Reading a nanobody interface, one mutant at a time

Target, a helix-turn-helix domain protein from Cyanophyceae: MSRKLTPARKVAPGKILNRELEARDWTKNDLAERMGYSVEIIEAILKGDQEITTEIANDLGKSLETSADVWINLENNYRSELDNQARTVKINNM
Starting binder, a nanobody: QVQLQESGGGLVQAGGSLRLSCAASGNISSIRWMGWYRQAPGKEREFVAAINDYGTTFYADSVKGRFTISRDNAKNTVYLQMNSLKPEDTAVYYCASGANPYWGQGTQVTVSS

Predicted starting complex, target first:
């Protein structure tokens, strides 16, 4: 019944996370302390070198006081867009 | 302050297995993650594996599928089970914890071919 087209451009989850940190005036170190992660892992998430798994999404939700589904949905939408564009070997960052 | 004590390093043949332990003591209520880094001669220290207080685990691509991190919360100890060891896994392995991490003293792992 609905024929609406959603704007197709998907934003990398790490970019959204950077915006959240800026809005909260948090450094990468602040997020690392809240999540109990090393800063290196936080940097990998922000760069997109680390896929946001369900476990990472849960940790983000707890630390940012958001639902984990926000991060799961951002990651799934982003991965779906990469799959539509890519015909080559995918980088599996875990 | 937090103190980290590694154990379990040694010499092992390629294809073999080794289990490292890291026990945390001191102000451990602030510990939200524990993990392992390694440093081979002439190379920078690199991430190996980590686990946080929610049980979320992380692995470097070079060790995924071969190494398993686990923890025993009652003992404030993490373990790194290293299987299918290769000569390139030879390094000093350091336990780390915290966002600006505390470091253990390191334990040598040597994998001979």
């Amino acid at each position: 019944m609905s024929r609406k087209l959603t704007p197709a451009r998907k934003v990398a989850p790490g970019k959204i996370l950077n915006r959240e940190l800026e809005a909260r005036d948090w450094t990468k170190n602040d997020l690392a302390e809240r999540m109990g992660y090393s800063v290196e892992i936080i940097e990998a998430i922000l760069k997109g070198d680390q896929e946001i798994t369900t476990e990472i999404a849960n940790d983000l939700g707890k630390s940012l006081e958001t639902s984990a589904d926000v991060w799961i949905n951002l990651e799934n939408n982003y991965r779906s867009e990469l799959d539509n564009q890519a015909r080559t070997v995918k980088i599996n960052n875990m | 302050q937090v103190q980290l004590q590694e154990s379990g390093g040694g010499l092992v043949q390629a294809g073999g297995s080794l289990r490292l332990s890291c026990a945390a003591s001191g102000n451990i209520s602030s510990i939200r993650w524990m993990g392992w880094y390694r440093q081979a001669p002439g190379k920078e220290r690199e991430f190996v594996a980590a686990i946080n207080d929610y049980g979320t685990t992380f692995y470097a691509d070079s060790v995924k599928g071969r190494f398993t991190i686990s923890r025993d919360n009652a003992k404030n100890t993490v373990y790194l089970q290293m299987n299918s060891l290769k000569p390139e896994d030879t390094a000093v392995y350091y336990c780390a914890s915290g966002a600006n991490p505390y470091w253990g003293q390191g334990t040598q792992v040597t994998v001979s071919s």

Residues are numbered straight along each chain as shown, so the nanobody numbers may differ from antibody schemes. Everything here, poses and outcomes alike, is a structure prediction model's opinion of the interface, not a laboratory measurement.

In the starting pose, the binder sits on a patch built from the target's helices (Glu33, Arg34, Glu40, Ile41, Ile56, Asp59, Lys62) and the loop between two of them (Gly36, Tyr37, Ser38). The patch mixes a greasy center with acidic and polar edges. From CDR1, the binder's Arg32 hydrogen-bonds to the backbone of the target's Arg34 and lies on Gly36, while Trp33 covers Gly36, Tyr37 and Ser38. From CDR2, Asn52 touches the target's Tyr37 and hydrogen-bonds to Asp59, Tyr54 rests on Asp59 and Lys62, Thr56 hydrogen-bonds to Asp59, and Phe58 sits among Tyr37, Ile41 and Ile56. CDR3 adds Ala99 against Glu33. Two framework residues help: the binder's Tyr37 hydrogen-bonds to Glu40, and Phe47 meets Ile41.

Each mutant below is built on the parent, meaning the best design so far. Try to answer each question before reading on.

Should the mutant with Trp33→Tyr in CDR1 and Tyr54→Gln and Tyr59→Trp in CDR2 be considered a downgrade from the parent?
Prediction: Yes, a downgrade; the parent stays. Trp33 covers the target's Gly36, Tyr37 and Ser38, and Tyr54 lies on Asp59 and Lys62, while Tyr59 has no steady contact. The model cannot place the mutant reliably, so its new contacts are unknown. One possible reason is that Gln54 gives up an aromatic surface, but the three swaps are not separated.

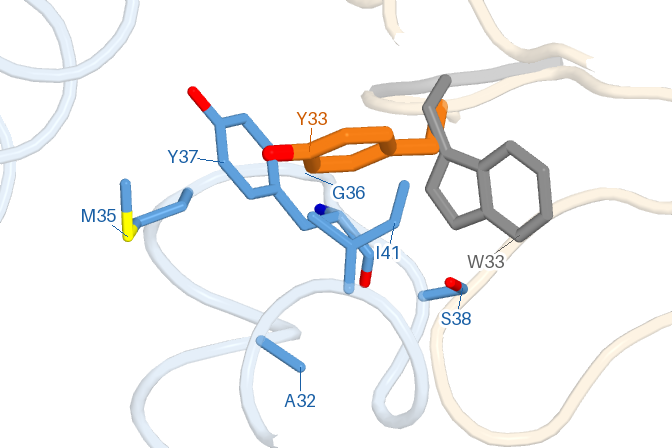
Trp33→Tyr beside the target's Tyr37, Ser38 and Ile41, with the old side chain gray, the new one orange and the target blue, the mutant laid onto the earlier design's pose. The close-ups each come from a single predicted structure, whose polar contacts are dashed; some don't hold up in repeat predictions, and the text doesn't count them.

Tell me whether the CDR2 swaps Ala50→Leu and Tyr59→Asp affect how the binder binds the target.
Prediction: They seem to; binding weakens, and the parent stays. Ala50 only grazes the target's Ile41, and Tyr59 makes no lasting contact. The mutant has no trustworthy pose. Leucine is greasy enough for Ile41, but its extra bulk may crowd a tight spot; the effect of Asp59 cannot be told apart from it.

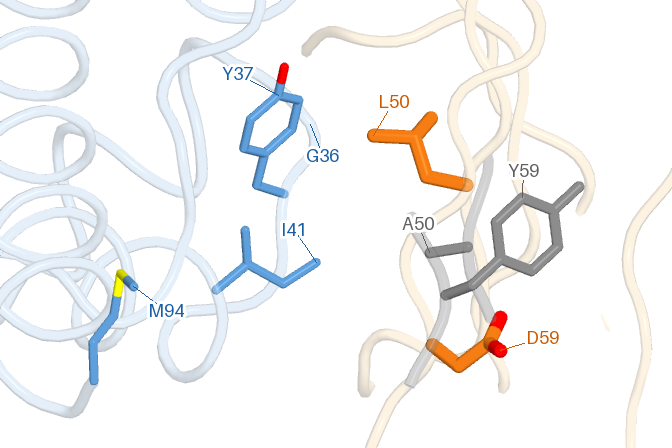
Ala50→Leu and Tyr59→Asp, with the target's Gly36, Tyr37, Ile41 and Met94.

Rank the mutant carrying Tyr54→Arg and Phe58→Tyr, both in CDR2, against the parent: which binds the target more strongly?
Prediction: The parent binds more strongly and is kept. Its Tyr54 rests on the target's Asp59 and Lys62, and its Phe58 on Tyr37, Ile41 and Ile56. The model loses confidence in where the mutant sits. Tyr58 would bring a polar hydroxyl to a largely greasy pocket, which may count against it, though Arg54 could equally be responsible.

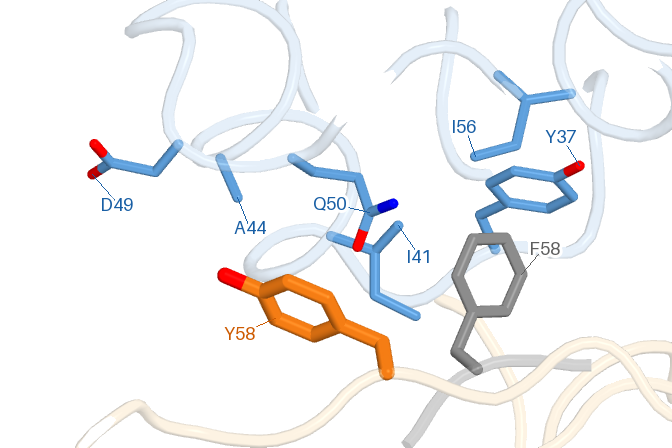
Phe58→Tyr among the target's Tyr37, Ile41 and Ile56.

Claim: the mutant with Thr56→Asn and Tyr59→Leu in CDR2 and the parent bind the target about equally. True or false?
Prediction: True, about equally, so the parent is not replaced. Thr56 hydrogen-bonds to the target's Asp59, and Tyr59 has no steady partner. The mutant's own pose is uncertain, so we cannot say whether that hydrogen bond survives. Asparagine is also able to form one, which may be why little changes.

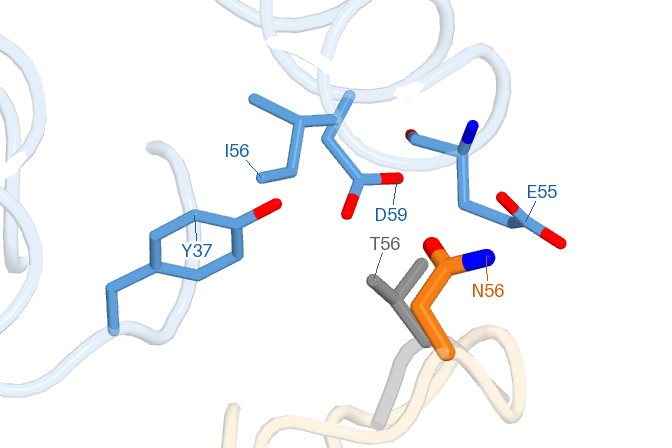
Thr56→Asn near the target's Glu55, Ile56 and Asp59, laid onto the earlier design's pose.

Say what Arg32→Glu in CDR1 together with Asn52→Asp in CDR2 does to the interaction with the target.
Prediction: It loosens the interaction, and the parent stays. Arg32 hydrogen-bonds to the backbone of the target's Arg34 and covers Gly36; Asn52 touches Tyr37 and hydrogen-bonds to Asp59. No dependable pose replaces these. Asp52 would set a negative charge near the target's negative Asp59, a likely source of repulsion, but Glu32 may share the blame.

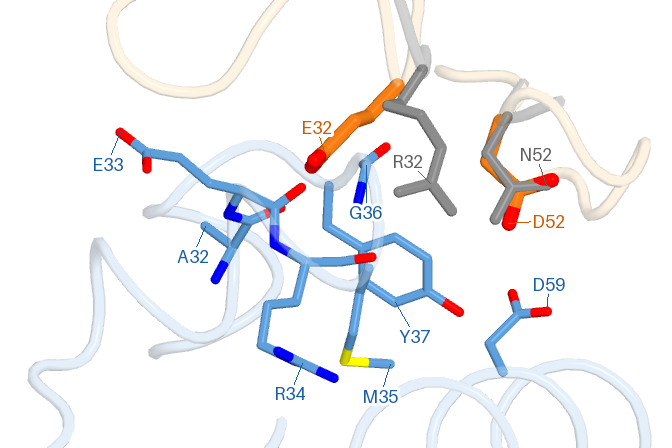
Arg32→Glu and Asn52→Asp, with the target's Arg34, Gly36, Tyr37 and Asp59, laid onto the earlier design's pose.

Should I prioritize the mutant with Trp33→Tyr in CDR1 and Phe58→Ile in CDR2 when choosing which binders to make?
Prediction: Yes, prioritize it; binding rises by a large margin, and this mutant becomes the new parent. Tyr33 keeps the target's Tyr37 and Ser38 and exchanges Gly36 for Ile41. Ile58 holds the same three partners as Phe58: Tyr37, Ile41 and Ile56. In CDR3, the backbone of Ala99 now hydrogen-bonds with the backbone of the target's Val39, and Asn100 hydrogen-bonds to Asn29. Tyr54 loses Asp59 but keeps Lys62. Two smaller side chains may let the binder settle better; which swap matters more is open.

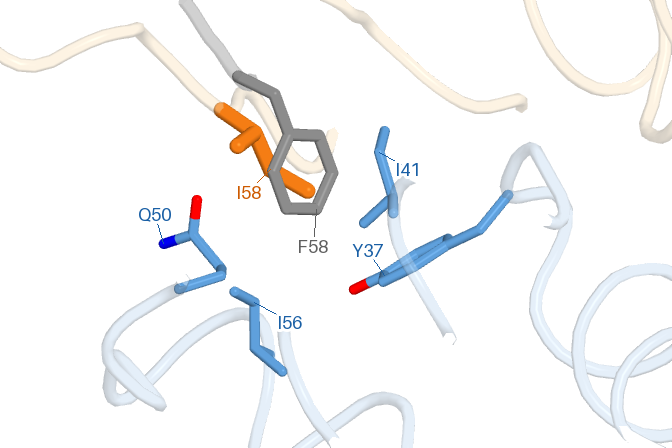
Phe58→Ile among the target's Tyr37, Ile41 and Ile56.

Should the mutant with Arg32→Lys in CDR1 and Ala99→Gly in CDR3 be considered a downgrade from the parent?
Prediction: Yes, a severe downgrade; the parent stays. In this parent, Arg32 hydrogen-bonds to the backbone of both Glu33 and Arg34 on the target and lies on Gly36, while Ala99 has its backbone bond with Val39. The mutant's placement is unreliable. Lysine keeps the positive charge but has fewer groups for hydrogen bonding, a plausible cost; glycine's added flexibility could be another.

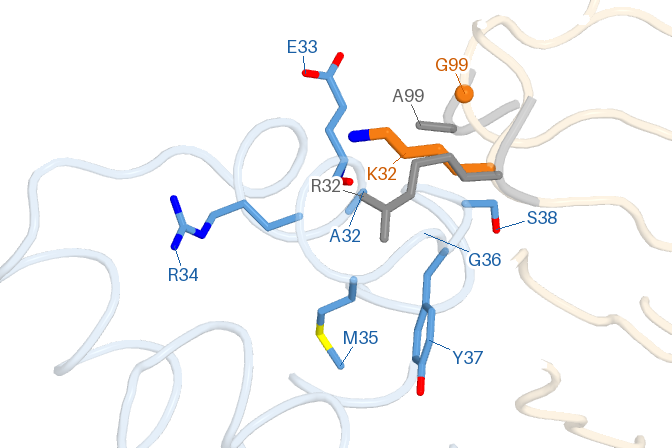
Arg32→Lys and Ala99→Gly near the target's Glu33, Arg34 and Gly36, laid onto the earlier design's pose.

Tell me whether Tyr54→Phe and Thr56→Ser, both in CDR2, affect how the binder binds the target.
Prediction: They seem to; binding weakens greatly, and the parent stays. Tyr54 rests on the target's Lys62, while Thr56 touches Glu55 and hydrogen-bonds to Asp59. The model offers no firm pose for the mutant. Both swaps are small: each removes one group, a hydroxyl from Tyr54 and a methyl from Thr56. The known contacts do not explain so large a fall.

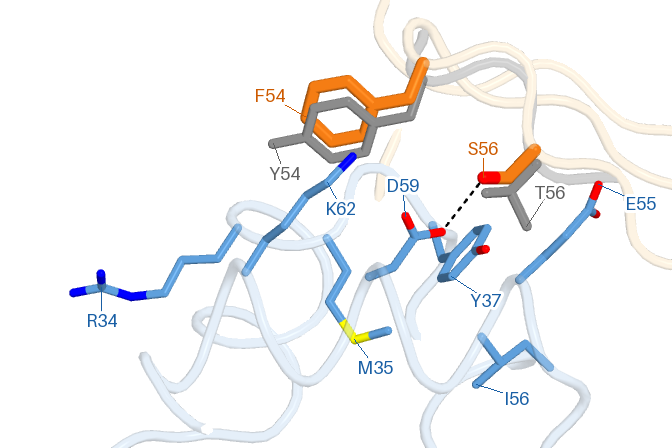
Tyr54→Phe and Thr56→Ser, with the target's Glu55, Asp59 and Lys62.

Rank the mutant with Tyr33→Gln in CDR1 and Tyr59→Leu in CDR2 against the parent: which binds the target more strongly?
Prediction: The parent binds far more strongly and is kept. This time the new contacts are visible. Gln33 still touches the target's Tyr37 and Ser38 and regains Gly36, but it loses Ile41. Residue 59 has no steady contact before or after. Glutamine is polar and lacks an aromatic ring, so it probably suits this greasy spot less well, although the paired swap leaves some doubt.

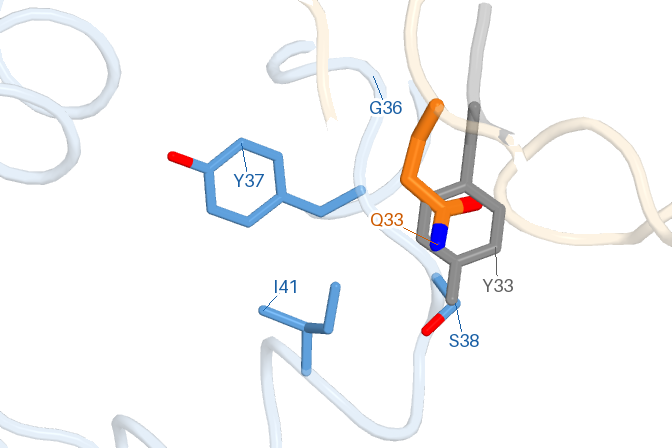
Tyr33→Gln beside the target's Gly36, Tyr37, Ser38 and Ile41.

Claim: the mutant with Tyr33→Val in CDR1 and Thr57→Ser in CDR2 and the parent bind the target about equally. True or false?
Prediction: False; the mutant binds far worse, and the parent stays. Tyr33 covers the target's Tyr37, Ser38 and Ile41, whereas Thr57 merely brushes Glu55. The mutant's position is not resolved with confidence. Valine is greasy but much smaller than tyrosine and has no ring, so it likely leaves part of the surface uncovered. Ser57 remains a possible contributor.

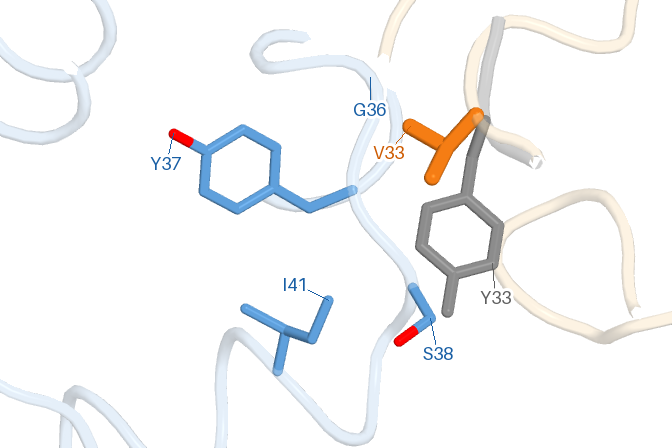
Tyr33→Val beside the target's Tyr37, Ser38 and Ile41, laid onto the earlier design's pose.

Say what the neighboring CDR1 swaps Arg32→Tyr and Tyr33→Arg do to the interaction with the target.
Prediction: They loosen it drastically, and the parent stays. The pair exchanges the two residue types. Arg32 had hydrogen bonds to the backbone of the target's Glu33 and Arg34, and Tyr33 had Tyr37, Ser38 and Ile41. No convincing pose emerges for the mutant. The likely trouble is that a charged side chain now faces the greasy spot while the ring takes the polar one; the two effects cannot be split.

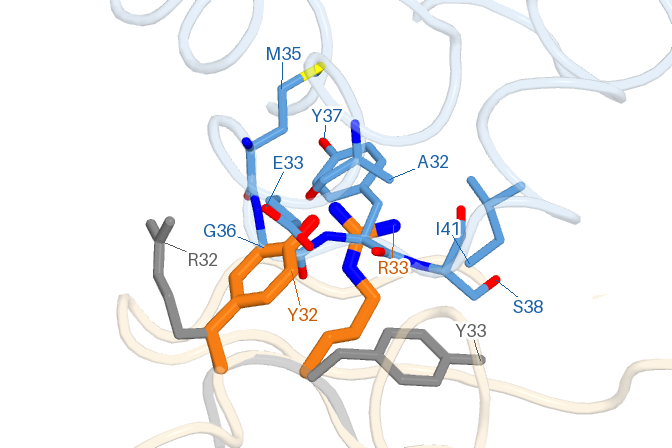
Arg32→Tyr and Tyr33→Arg, with the target's Glu33, Gly36, Tyr37 and Ile41, laid onto the earlier design's pose.

Should I prioritize the mutant with Arg32→Lys and Tyr33→Trp in CDR1 and Ile58→Phe in CDR2 when choosing which binders to make?
Prediction: No, deprioritize it; binding falls sharply, and the parent stays. Residues 33 and 58 return to their starting identities, with Lys32 added. The parent's Tyr33 and Ile58 share the target's Tyr37 and Ile41, and its Arg32 bonds to the backbone next door. The mutant's contacts cannot be read with confidence. Restoring two bulkier side chains may undo the better fit, but Lys32 clouds the comparison.

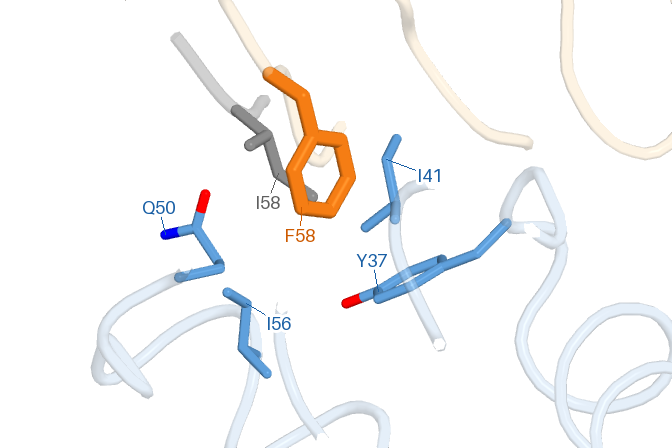
Ile58→Phe among the target's Tyr37, Ile41 and Ile56.

Should the mutant with Gly55→Asn and Thr56→Ser, adjacent in CDR2, be considered a downgrade from the parent?
Prediction: Yes, a large downgrade; the parent stays. Gly55 just grazes the target's Glu55, while Thr56 touches Glu55 and hydrogen-bonds to Asp59. The mutant lacks a reliable pose. Asparagine puts a side chain where glycine has none, so crowding is one possibility; the loss of threonine's methyl is another.

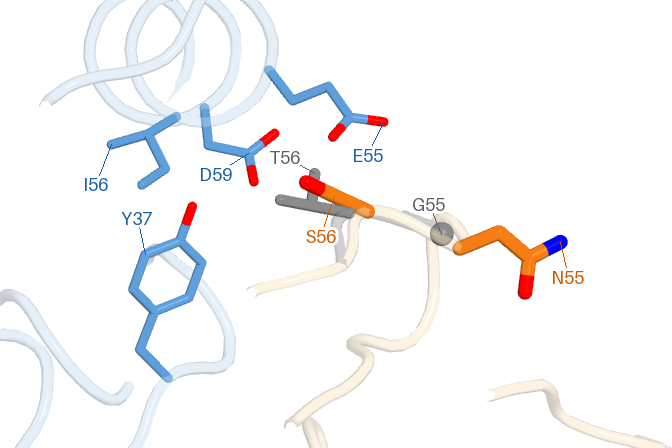
Gly55→Asn and Thr56→Ser near the target's Glu55 and Asp59, laid onto the earlier design's pose.

Tell me whether Arg32→His in CDR1 and Gly55→Val in CDR2 affect how the binder binds the target.
Prediction: They seem to; binding weakens greatly, and the parent stays. Arg32 supplies the hydrogen bonds to the backbone of the target's Glu33 and Arg34, and Gly55 lightly touches Glu55. The model does not commit to a pose for the mutant. Histidine is shorter than arginine and may not reach the same partners, while Val55 adds bulk; either could matter.

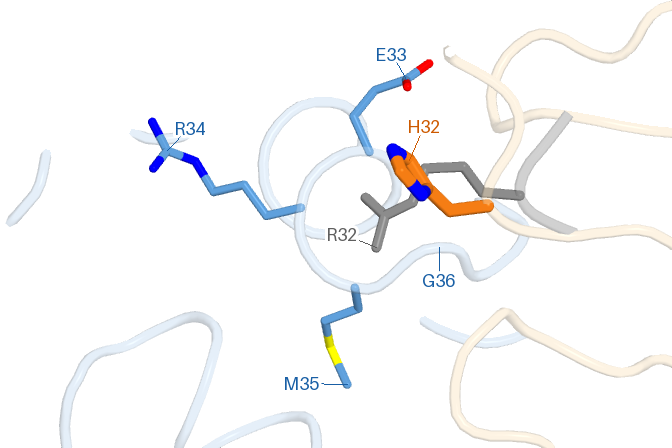
Arg32→His near the target's Glu33, Arg34 and Gly36.

Rank the mutant with Tyr33→Phe in CDR1 and Tyr54→Trp in CDR2 against the parent: which binds the target more strongly?
Prediction: The mutant appears stronger and becomes the new parent. Phe33 keeps the target's Tyr37, Ser38 and Ile41 and adds Gly36. Trp54 keeps Lys62 and adds Met35 and Asp59. Tryptophan's larger aromatic surface probably helps it cover more of the target, but Phe33 changed at the same time, so the credit stays shared.

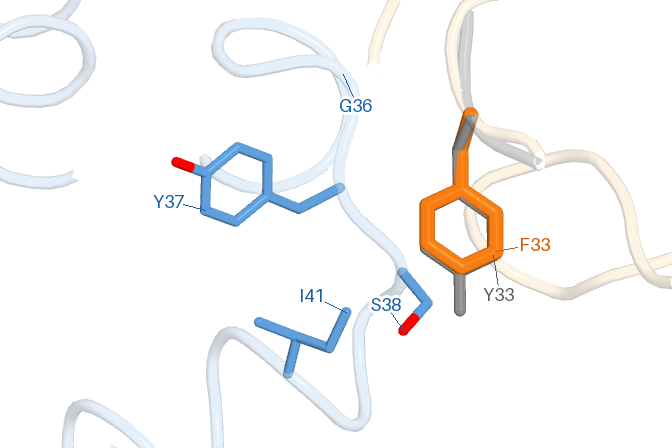
Tyr33→Phe beside the target's Gly36, Tyr37, Ser38 and Ile41.

Claim: the mutant with Phe33→Tyr in CDR1 and Ala50→Gly and Thr57→Ser in CDR2 and the parent bind the target about equally. True or false?
Prediction: False; the mutant binds better and becomes the new parent. Tyr33 returns to its earlier set of target residues, Tyr37, Ser38 and Ile41, without Gly36. Residues 50 and 57 lose their faint touches on Ile41 and Glu55, and the binder's framework Tyr37 loses its hydrogen bond to Glu40. On paper these are mostly losses, so the contacts do not explain the gain.

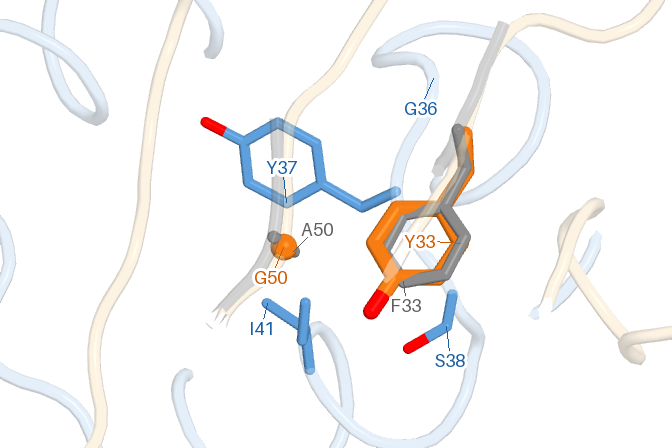
Phe33→Tyr and Ala50→Gly, with the target's Tyr37, Ser38 and Ile41.

Say what Arg32→Gly and Tyr33→Asn, side by side in CDR1, do to the interaction with the target.
Prediction: They loosen it severely, and the parent stays. Arg32's hydrogen bonds to the backbone of the target's Glu33 and Arg34, and Tyr33's cover over Tyr37, Ser38 and Ile41, have no confident replacement. Glycine has no side chain to make such bonds, and asparagine is small and polar with no ring. Either loss could plausibly hurt.

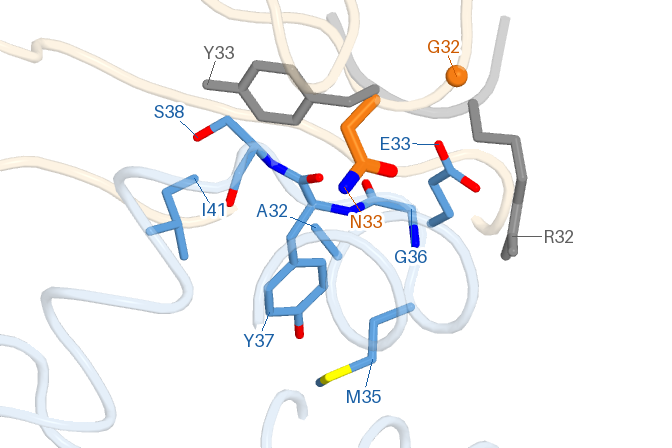
Arg32→Gly and Tyr33→Asn, with the target's Glu33, Gly36, Tyr37 and Ile41, laid onto the earlier design's pose.

Should I prioritize the mutant with Ile58→Glu in CDR2 and Asn100→Asp in CDR3 when choosing which binders to make?
Prediction: No, deprioritize it; binding falls steeply, and the parent stays. Ile58 sits among the target's Tyr37, Ile41 and Ile56, and Asn100 hydrogen-bonds to Asn29. The mutant's pose is too uncertain to read. Glu58 would bury a negative charge among greasy side chains, a probable penalty, though Asp100 may add its own.

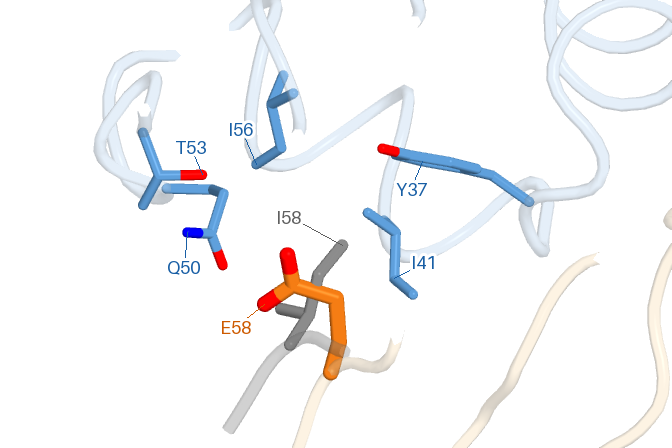
Ile58→Glu among the target's Tyr37, Ile41 and Ile56.

Should the mutant with Tyr33→Trp in CDR1 and Asn52→His in CDR2 be considered a downgrade from the parent?
Prediction: Yes, a marked downgrade; the parent stays. Tyr33 covers the target's Tyr37, Ser38 and Ile41. Asn52 hydrogen-bonds to the backbone of Met35 and to Asp59, and also touches Gly36 and Tyr37. The model finds no secure placement for the mutant. Both new side chains are larger, so crowding is a reasonable guess, but the swaps are not tested apart.

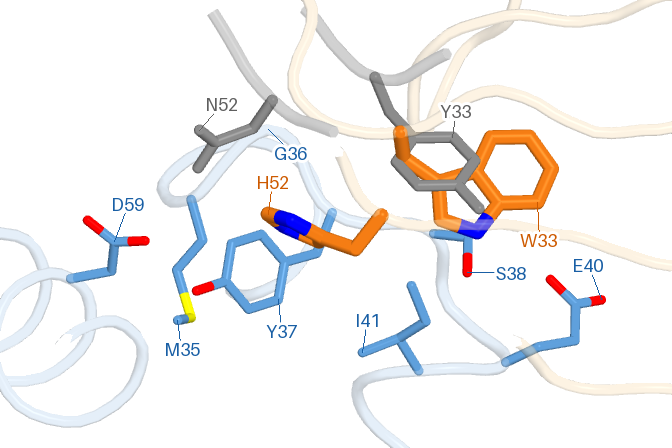
Tyr33→Trp and Asn52→His, with the target's Met35, Tyr37, Ile41 and Asp59.

The best design is therefore the mutant that brought in Tyr33, Gly50 and Ser57 together. It differs from the start by Trp33→Tyr, Ala50→Gly, Tyr54→Trp, Thr57→Ser and Phe58→Ile, and it is predicted to bind far better, with a confidently modelled interface.
Final binder: QVQLQESGGGLVQAGGSLRLSCAASGNISSIRYMGWYRQAPGKEREFVAGINDWGTSIYADSVKGRFTISRDNAKNTVYLQMNSLKPEDTAVYYCASGANPYWGQGTQVTVSS

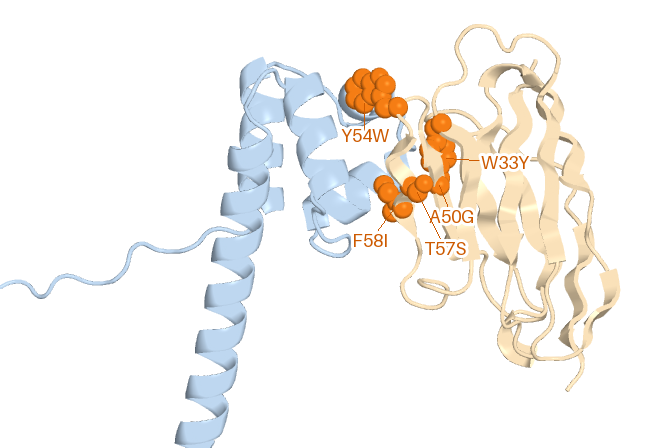
The whole final complex, target pale blue and binder pale orange, with the side chains that differ from the start as orange spheres.

What does this target want from a binder? Nearly every swap here traveled with another, so these are leanings in the predictions, not proofs.

At 33, the predictions favor an aromatic side chain over the target's Tyr37, Ser38 and Ile41. Tyrosine is in the best design and phenylalanine in a good one; glutamine, valine, arginine and asparagine all come with large predicted losses, as does going back to tryptophan. At 58, they favor greasy, compact isoleucine among Tyr37, Ile41 and Ile56, and disfavor glutamate's charge.

At 32, keep arginine, which bonds to the backbone of the target's Glu33 and Arg34. Lysine, glutamate, tyrosine, histidine and glycine all appear only in mutants predicted to be worse, so positive charge alone does not seem to be enough. At 52, keep asparagine, which serves both Met35's backbone and Asp59; aspartate and histidine both sit in weaker predicted mutants.

At 54, a broad aromatic such as tryptophan looks best over Met35, Asp59 and Lys62. At 56, threonine is the safe choice: serine appears in two large predicted losses, while asparagine was neutral in the starting design. Keep glycine at 55, since both larger replacements came with large predicted losses. At 50, glycine is in the best design and leucine in a weaker one, which hints at little room. In CDR3, Ala99 and Asn100 are worth keeping for their bonds to Val39 and Asn29.

Above all, avoid placing charge in the greasy center, adding negative charge near Asp59, or trading away Arg32.